# Mutations in a helical minibinder modelled against ThiS

The starting design is a 67-residue, three-helix minibinder directed at the thiamine biosynthesis protein ThiS from an Acidobacteriota bacterium.

Target sequence: MKLEINGEEKSFEWPLTLLSLIEQMGLKPDRVAVELNREIVSRDRWAQTNLADGDRLEIVHFVGGGRNSCSASSAANLDFPPGTPLVTSEIH

Starting design: SARETEREFLRIFGKMSPYAPTNKDAFRAARIILRNWKRAKSLDQRREVVKVLRESYEIVDEIMRNQ

Here is the predicted structure of the unmutated complex.
Amino acid sequence: MKLEINGEEKSFEWPLTLLSLIEQMGLKPDRVAVELNREIVSRDRWAQTNLADGDRLEIVHFVGGGRNSCSASSAANLDFPPGTPLVTSEIH
Amino acid sequence: SARETEREFLRIFGKMSPYAPTNKDAFRAARIILRNWKRAKSLDQRREVVKVLRESYEIVDEIMRNQ
Repeated sequence: MKLEINGEEKSFEWPLTLLSLIEQMGLKPDRVAVELNREIVSRDRWAQTNLADGDRLEIVHFVGGGRNSCSASSAANLDFPPGTPLVTSEIH
Repeated sequence: SARETEREFLRIFGKMSPYAPTNKDAFRAARIILRNWKRAKSLDQRREVVKVLRESYEIVDEIMRNQ
């Protein structure tokens, strides 16, 4: 079966659940957030969530370093101020 | 209740979003969570969003305490 994960196509053998996918990718389940087909899925549902050919996933794996983007400059790009989630998703 | 769920979302999102400038995983998770919040059509879906928001915040907070 073919999945699109974070914009990249990858192949896996059937059957596959979200939990088994995370484990096969070598990720720690307690360090991951998942959106499946544009729907967010909480951790306790992963074992019962079956994947199908053509499924699209966004996976965030929280690594131990906060050193991404040396960029204090991303502060200028802060679109999500605390407590006011009325940002760009309102555009349409 | 829907009001309590919204309050909890805003409370936790307000605690997580300040990490976004220095942690790209927190930034990316915050974007996904916010779009799912805006897209949610039921209280159950909103509760699911808050659940994942809480899970993600706990991870980010732990990581940032390991500075």

Helices 2 and 3 form most of the interface. Asp25, Ala29, Ser56, Ile59, Val60 and Ile63 surround target Phe62, while Asn36 and Val52 lie against target Ile40. Salt bridges join Arg28 to target Glu58, Arg35 and Arg39 to target Glu35, and Glu48, Lys51 and Glu62 to target Arg45, Asp44 and Arg31, respectively. Leu10, Phe13 and Leu34 meet the target's C-terminal tail.

All structures, and all gains, losses and neutral effects, are computed rather than measured. Each step is compared with the parent, the best design up to that point. Residues belong to the binder unless assigned to the target.

## Step 1. Pro21Gln and Asp25Glu

There is reason to expect that Pro21Gln with Asp25Glu strengthens binding. In helix 2, Asp25 touches target Phe62 and hydrogen-bonds to the backbone of target Val63. The longer glutamate gives up that bond but rests against target Val60 as well as Phe62, perhaps improving nonpolar contact. Position 21, in helix 1, only grazes the tail in either form. Neither mutation is isolated, and both carry forward.

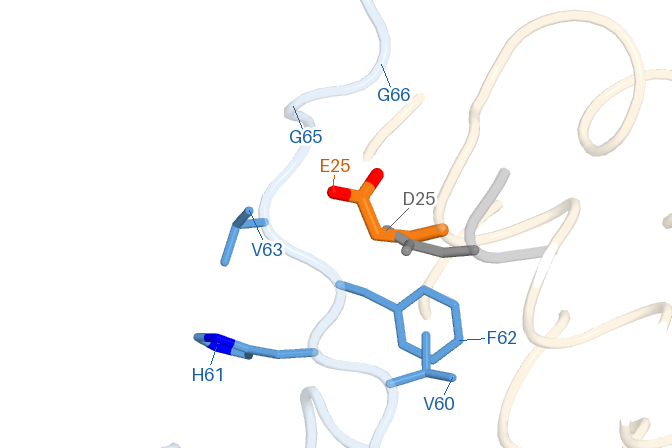
Asp25Glu near target Val60, Phe62 and Val63, with the old side chain gray, the new one orange and target residues blue. The close-ups each come from a single predicted structure, whose polar contacts are dashed; some don't hold up in repeat predictions, and the text doesn't count them.

## Step 2. Glu25Ala and Phe27Ala

Should Glu25Ala and Phe27Ala be made, recognition of the target is predicted to improve. Ala25 keeps contact with target Phe62 but not Val60. Ala27, also in helix 2, relinquishes the phenylalanine's contacts with target Ser74, Ala75, Asn77 and Leu78. Removing a charge beside an aromatic ring may help, and the tail contacts appear dispensable. This variant becomes the parent.

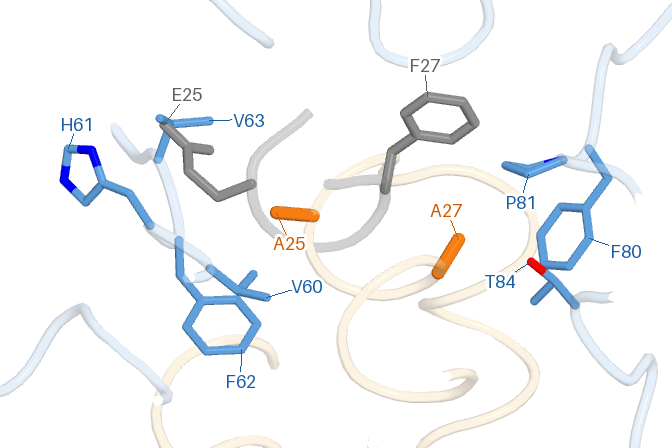
Glu25Ala and Phe27Ala, with target Val60, Phe62, Val63 and Phe80.

## Step 3. Ala26Ser and Asn36Val

The computed outcome for Ala26Ser with Asn36Val is a large loss. Asn36, in helix 2, hydrogen-bonds to target Glu35 and the backbone of target Ile40. Valine still touches Ile40 but cannot make those bonds, and nearby Arg39 loses its links to target Glu35 and Arg38. Position 26 merely brushes target Phe62 throughout, so the broken polar network is the likelier cause. The parent is kept.

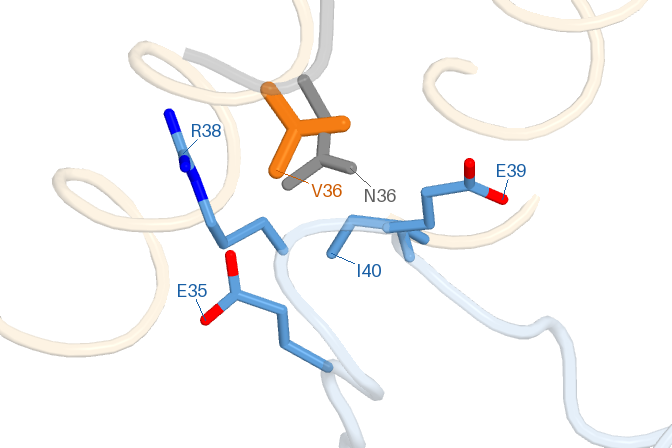
Asn36Val beside target Glu35, Arg38, Glu39 and Ile40.

## Step 4. Lys24Pro and Leu34Arg

With Lys24Pro and Leu34Arg, the design is predicted to bind about as tightly as the parent. Neither helix 2 position has a lasting target contact in the parent. Arg34 reaches target Ile91 and the binder repositions, but this contact near the tail's tip brings no evident benefit. Neither mutation is retained.

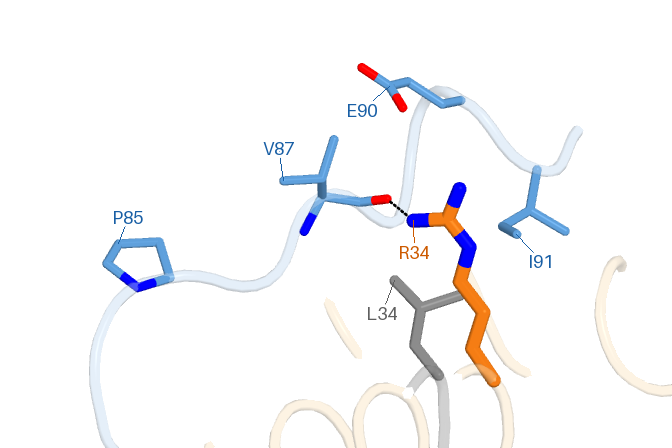
Leu34Arg with target Pro85, Val87, Glu90 and Ile91.

## Step 5. Phe9Leu and Ala27Arg

Phe9Leu with Ala27Arg is expected to make binding neither stronger nor weaker. Position 9, in helix 1, stays clear of the target. Unlike alanine, Arg27 hydrogen-bonds to target Asn68 and touches target Ala75. The tail may be too mobile for these contacts to repay the cost of ordering it. The parent stands.

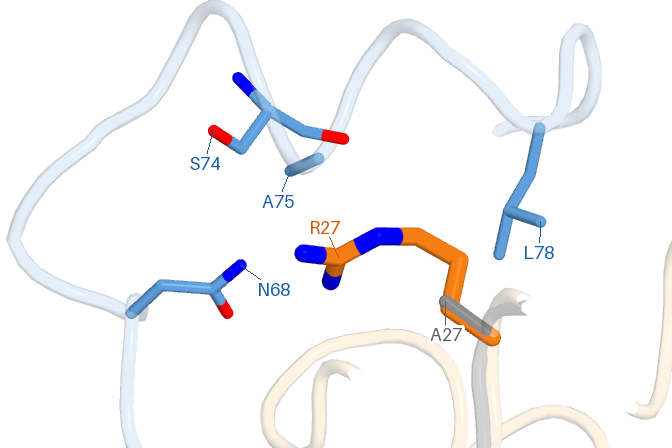
Ala27Arg near target Asn68, Ser74, Ala75 and Leu78, with the old binder superposed on the new pose.

## Step 6. Thr22Val and Glu48Ala

If Thr22Val and Glu48Ala are introduced, modelled recognition deteriorates. Glu48, in helix 3, hydrogen-bonds to the side chain and backbone of target Ser42 and pairs with target Arg45. Alanine offers only a glancing contact with target Ile40, and Glu55 now lies near the like charge of target Asp44. Position 22 makes no persistent contact either way, which points toward Glu48Ala. The pair is dropped.

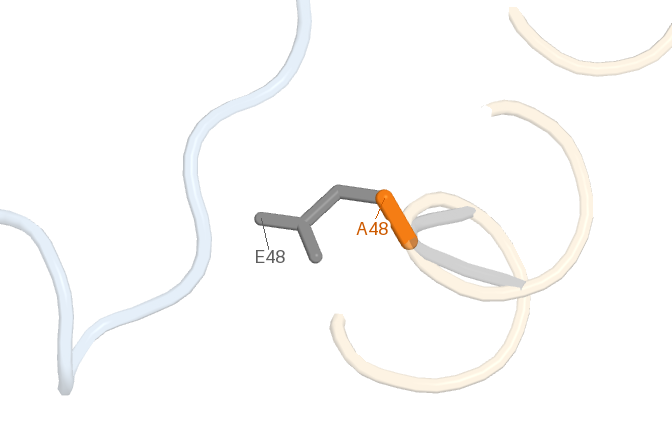
Glu48Ala, with the old binder superposed on the new pose and no target residue close enough to draw.

## Step 7. Gln21Ala and Arg28Met

Relative to the parent, Gln21Ala with Arg28Met gives a large predicted loss. From helix 2, Arg28 pairs with target Glu58, hydrogen-bonds to target Asn6 and the Ile59 backbone, and leans on target Val60. Methionine touches Glu58 and Val60 but supplies none of the polar bonds, and the binder moves. Position 21 remains off the interface, so losing the guanidinium group probably matters more. The parent is unchanged.

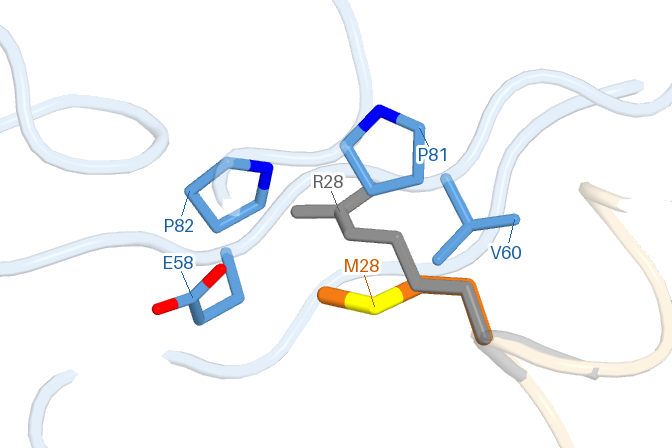
Arg28Met near target Glu58 and Val60, with the old binder superposed on the new pose.

## Step 8. Gln21Leu and Ile63Tyr

Combining Gln21Leu and Ile63Tyr yields a far looser predicted binder. Ile63, late in helix 3, sits against target Phe62 and Val63. Tyrosine meets target Gly64 instead, in an altered binding position, suggesting that its larger, polar ring fits this hydrophobic patch poorly. Leu21, like Gln21, has no regular target partner. Neither mutation is adopted.

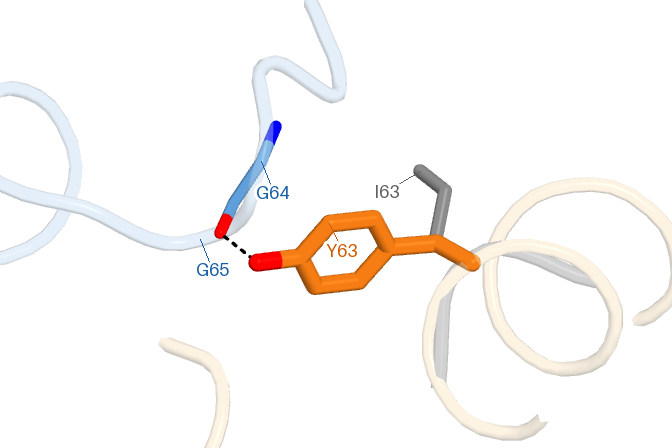
Ile63Tyr near target Gly64 and Gly65, with the old binder superposed on the new pose.

## Step 9. Asn36Lys and Glu62Asp

Asn36Lys with Glu62Asp is expected to weaken binding greatly. The variant cannot be placed reliably on the target, so its contacts are unknown. Lysine may be too long to reproduce the bonds from Asn36 to target Glu35 and Ile40, and aspartate too short to maintain the helix 3 salt bridge to target Arg31. The parent remains.

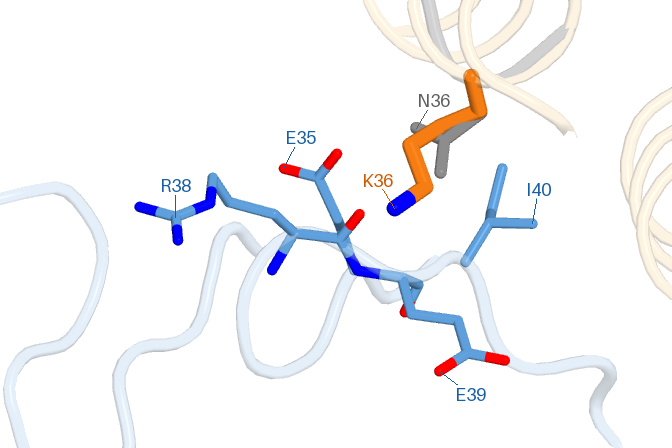
Asn36Lys near target Glu35, Arg38 and Ile40, with the variant superposed on the parent's pose.

## Step 10. Gln21Pro and Glu48Ala

Should Gln21Pro accompany Glu48Ala, predicted recognition deteriorates sharply. Ala48 again forfeits the bonds to target Ser42 and Arg45, the binder is displaced, and Glu55 loses contact with target Ser42. The loss exceeds that in step 6. Restoring proline may perturb helix 1, but position 21 has no lasting contact to explain the difference. The pair is discarded.

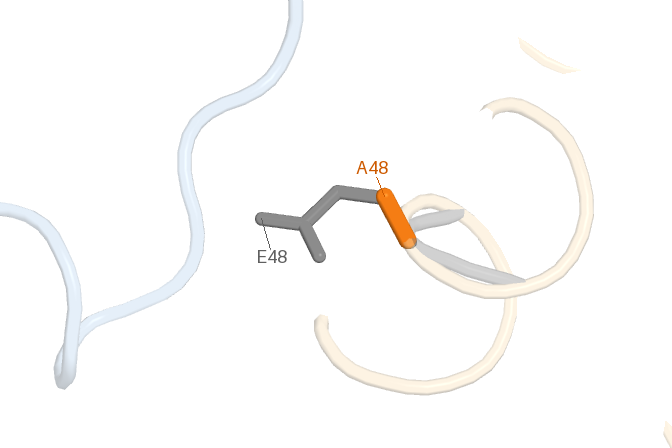
Glu48Ala, with the old binder overlaid on the new pose and no target residue within drawing range.

## Step 11. Ala20Phe and Glu48Gln

The computed result for Ala20Phe with Glu48Gln is essentially a draw. Glutamine loses the salt bridge yet hydrogen-bonds to target Ser42 and Arg45. As the binder resettles, Phe20 reaches target Leu78 and Phe80, which alanine does not, and Phe13 and Pro18 gain tail contacts. Hydrogen bonding may suffice at position 48, although these additions could mask a cost. The parent is kept.

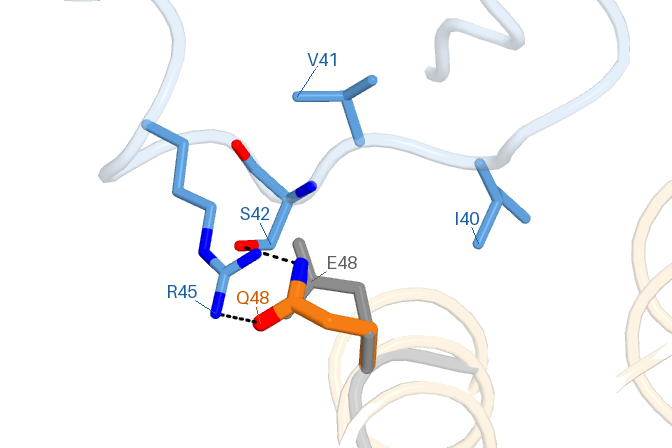
Glu48Gln near target Ser42 and Arg45, with the old binder superposed on the new pose.

## Step 12. Ser17Ile and Thr22Ser

The variant carrying Ser17Ile and Thr22Ser is modelled as binding about as well as the parent. Both sites lie in helix 1, without regular target contacts in the parent. Ile17 gains a hydrophobic contact with target Phe80, while Ser22 gains none. Again, added tail contact brings no apparent advantage, and neither mutation carries forward.

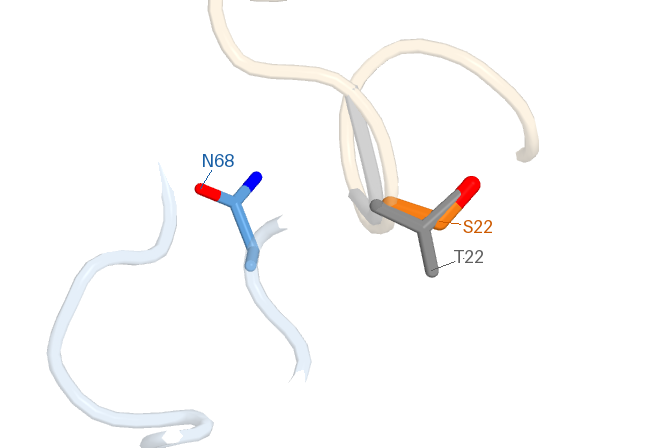
Thr22Ser near target Asn68, with the old binder superposed on the new pose.

## Step 13. Ile33Phe and Val60Phe

There is reason to expect much weaker binding with Ile33Phe and Val60Phe. Phe33 presses on target Ile40, which isoleucine only skims, and Phe60 retains valine's contact with target Phe62. However, the binder shifts, separating Ala25 from target Phe62 and Glu55 from target Ser42 and Arg43. Either ring, or both, may overfill the interface. The parent stands.

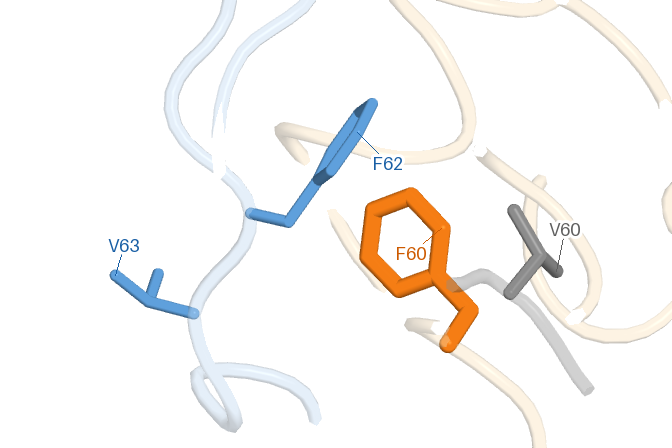
Val60Phe beside target Phe62 and Val63.

## Step 14. Ser17Tyr and Ile32Asn

If Ser17Tyr and Ile32Asn are made, predicted recognition falls steeply. Unlike serine, Tyr17 hydrogen-bonds to the backbone of target Ala75 and touches target Leu78 and Phe80. Asn32 still meets target Glu35 but replaces a hydrophobic side chain in mid-helix 2. The repositioned binder gains further tail contacts, while Arg28 loses its bond to target Ile59 and Arg39 its bridge to target Glu35. This trade appears unfavorable, and the pair is dropped.

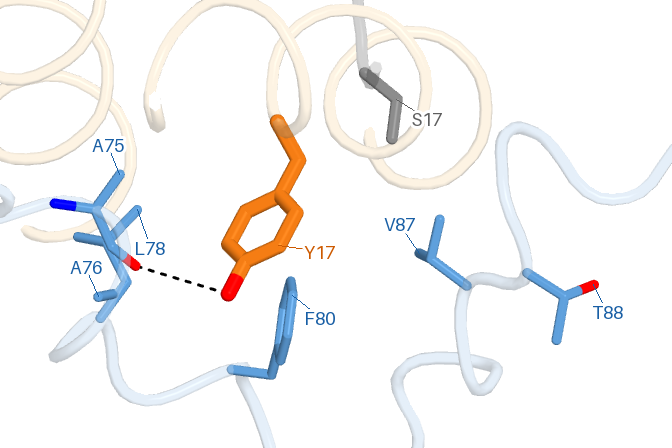
Ser17Tyr with target Ala75, Leu78 and Phe80.

## Step 15. Ser56Lys and Glu62Tyr

For Ser56Lys with Glu62Tyr, the computed outcome is a large loss. Compact Ser56 lies against target Phe62; lysine extends further, to target Ala33 and the Val32 backbone. Tyr62 abandons the salt bridge to target Arg31. The binder moves, and although Arg35 now pairs with target Glu58, Glu48 and Glu55 lose packing against target Ser42. Crowding and the lost charge may both contribute. The parent is unchanged.

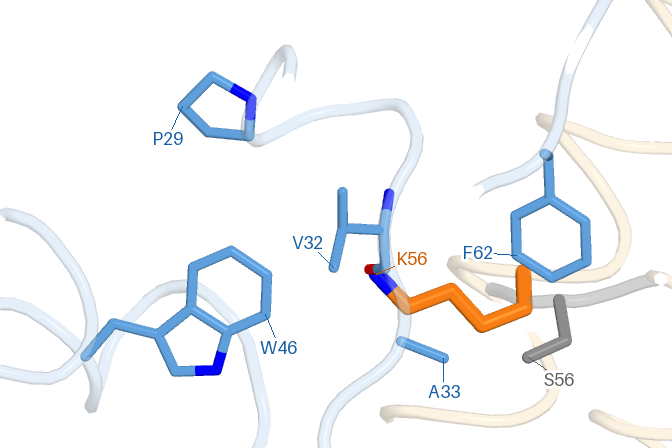
Ser56Lys among target Val32, Ala33, Trp46 and Phe62.

## Step 16. Ala27Ile and Val49Leu

Ala27Ile with Val49Leu produces a much looser predicted binder. Ile27, like alanine, makes no sustained contact. Leu49, in helix 3, bears on target Ile40, which valine only grazes. The binder reorients, Glu48 and Glu55 lose packing against target Ser42, and Glu48 approaches the like-charged target Asp44. The extra bulk at position 49 may push helix 3 out of place. Neither mutation is kept.

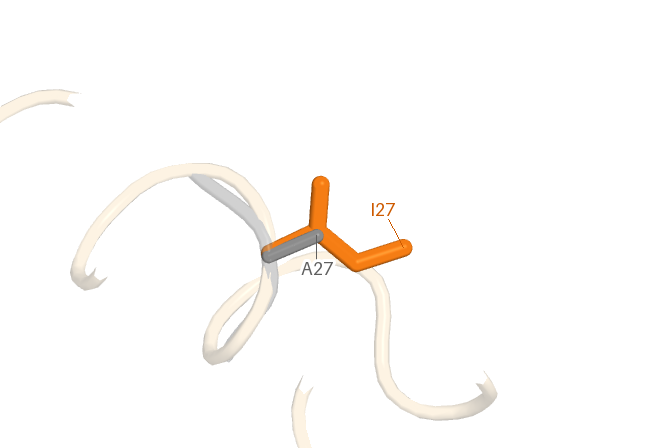
Ala27Ile, with the old binder superposed on the new pose and no target residue close enough to draw.

## Step 17. Glu48Ala and Glu62Tyr

Glu48Ala with Glu62Tyr is expected to weaken binding substantially. Ala48 lacks the bonds to target Ser42 and Arg45, while Tyr62 touches target Arg31 but cannot pair with its charge. The binder changes position, plausibly because helix 3 has lost a polar anchor toward each end. The pair is not adopted.

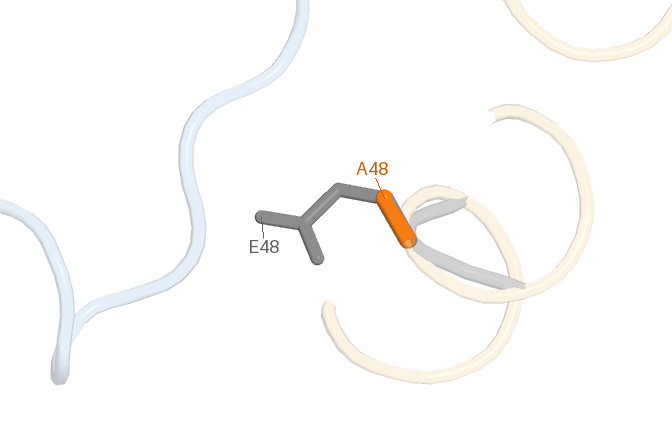
Glu48Ala, with the old binder overlaid on the new pose and no target residue near enough to show.

## The final design

The best design is that of step 2, carrying Pro21Gln, Asp25Ala and Phe27Ala. Its interface is confidently modelled, and its predicted binding is far stronger than that of the starting design.

Final sequence: SARETEREFLRIFGKMSPYAQTNKAAARAARIILRNWKRAKSLDQRREVVKVLRESYEIVDEIMRNQ

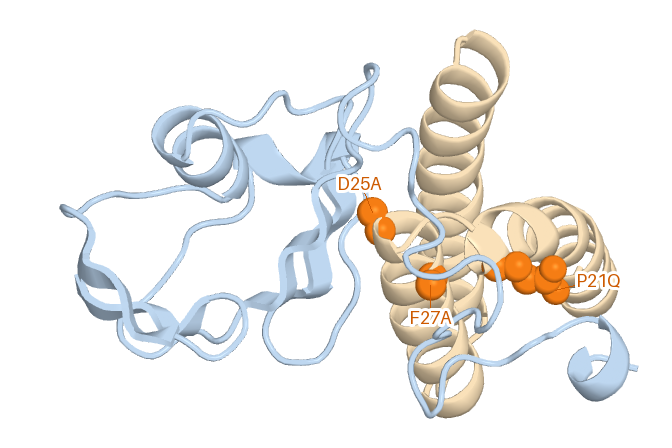
The whole final complex, with the target pale blue, the binder pale orange and side chains that differ from the start as orange spheres.

## What the predictions favor

Because mutations come in pairs, preferences at individual positions remain inferences. The predictions favor helices 2 and 3 fitting closely against the target's folded domain. Around target Phe62, that means small residues at 25, 29 and 56 and aliphatic ones at 59, 60 and 63. Near target Glu35 and Ile40, it means keeping Ile32, Ile33, Val49 and Val52.

Polar anchors complete the fit: Arg28 for target Asn6, Glu58 and Ile59; Asn36, with Arg35 and Arg39, for target Glu35; and Glu62 for target Arg31. Position 48 appears to need a long hydrogen-bonding side chain, glutamate or possibly glutamine, for target Ser42 and Arg45.

The predictions disfavor stripping these polar groups or enlarging residues beside target Ile40 and Phe62. Extra tail contacts offer no consistent reward and should not be pursued at the expense of the folded-domain interface.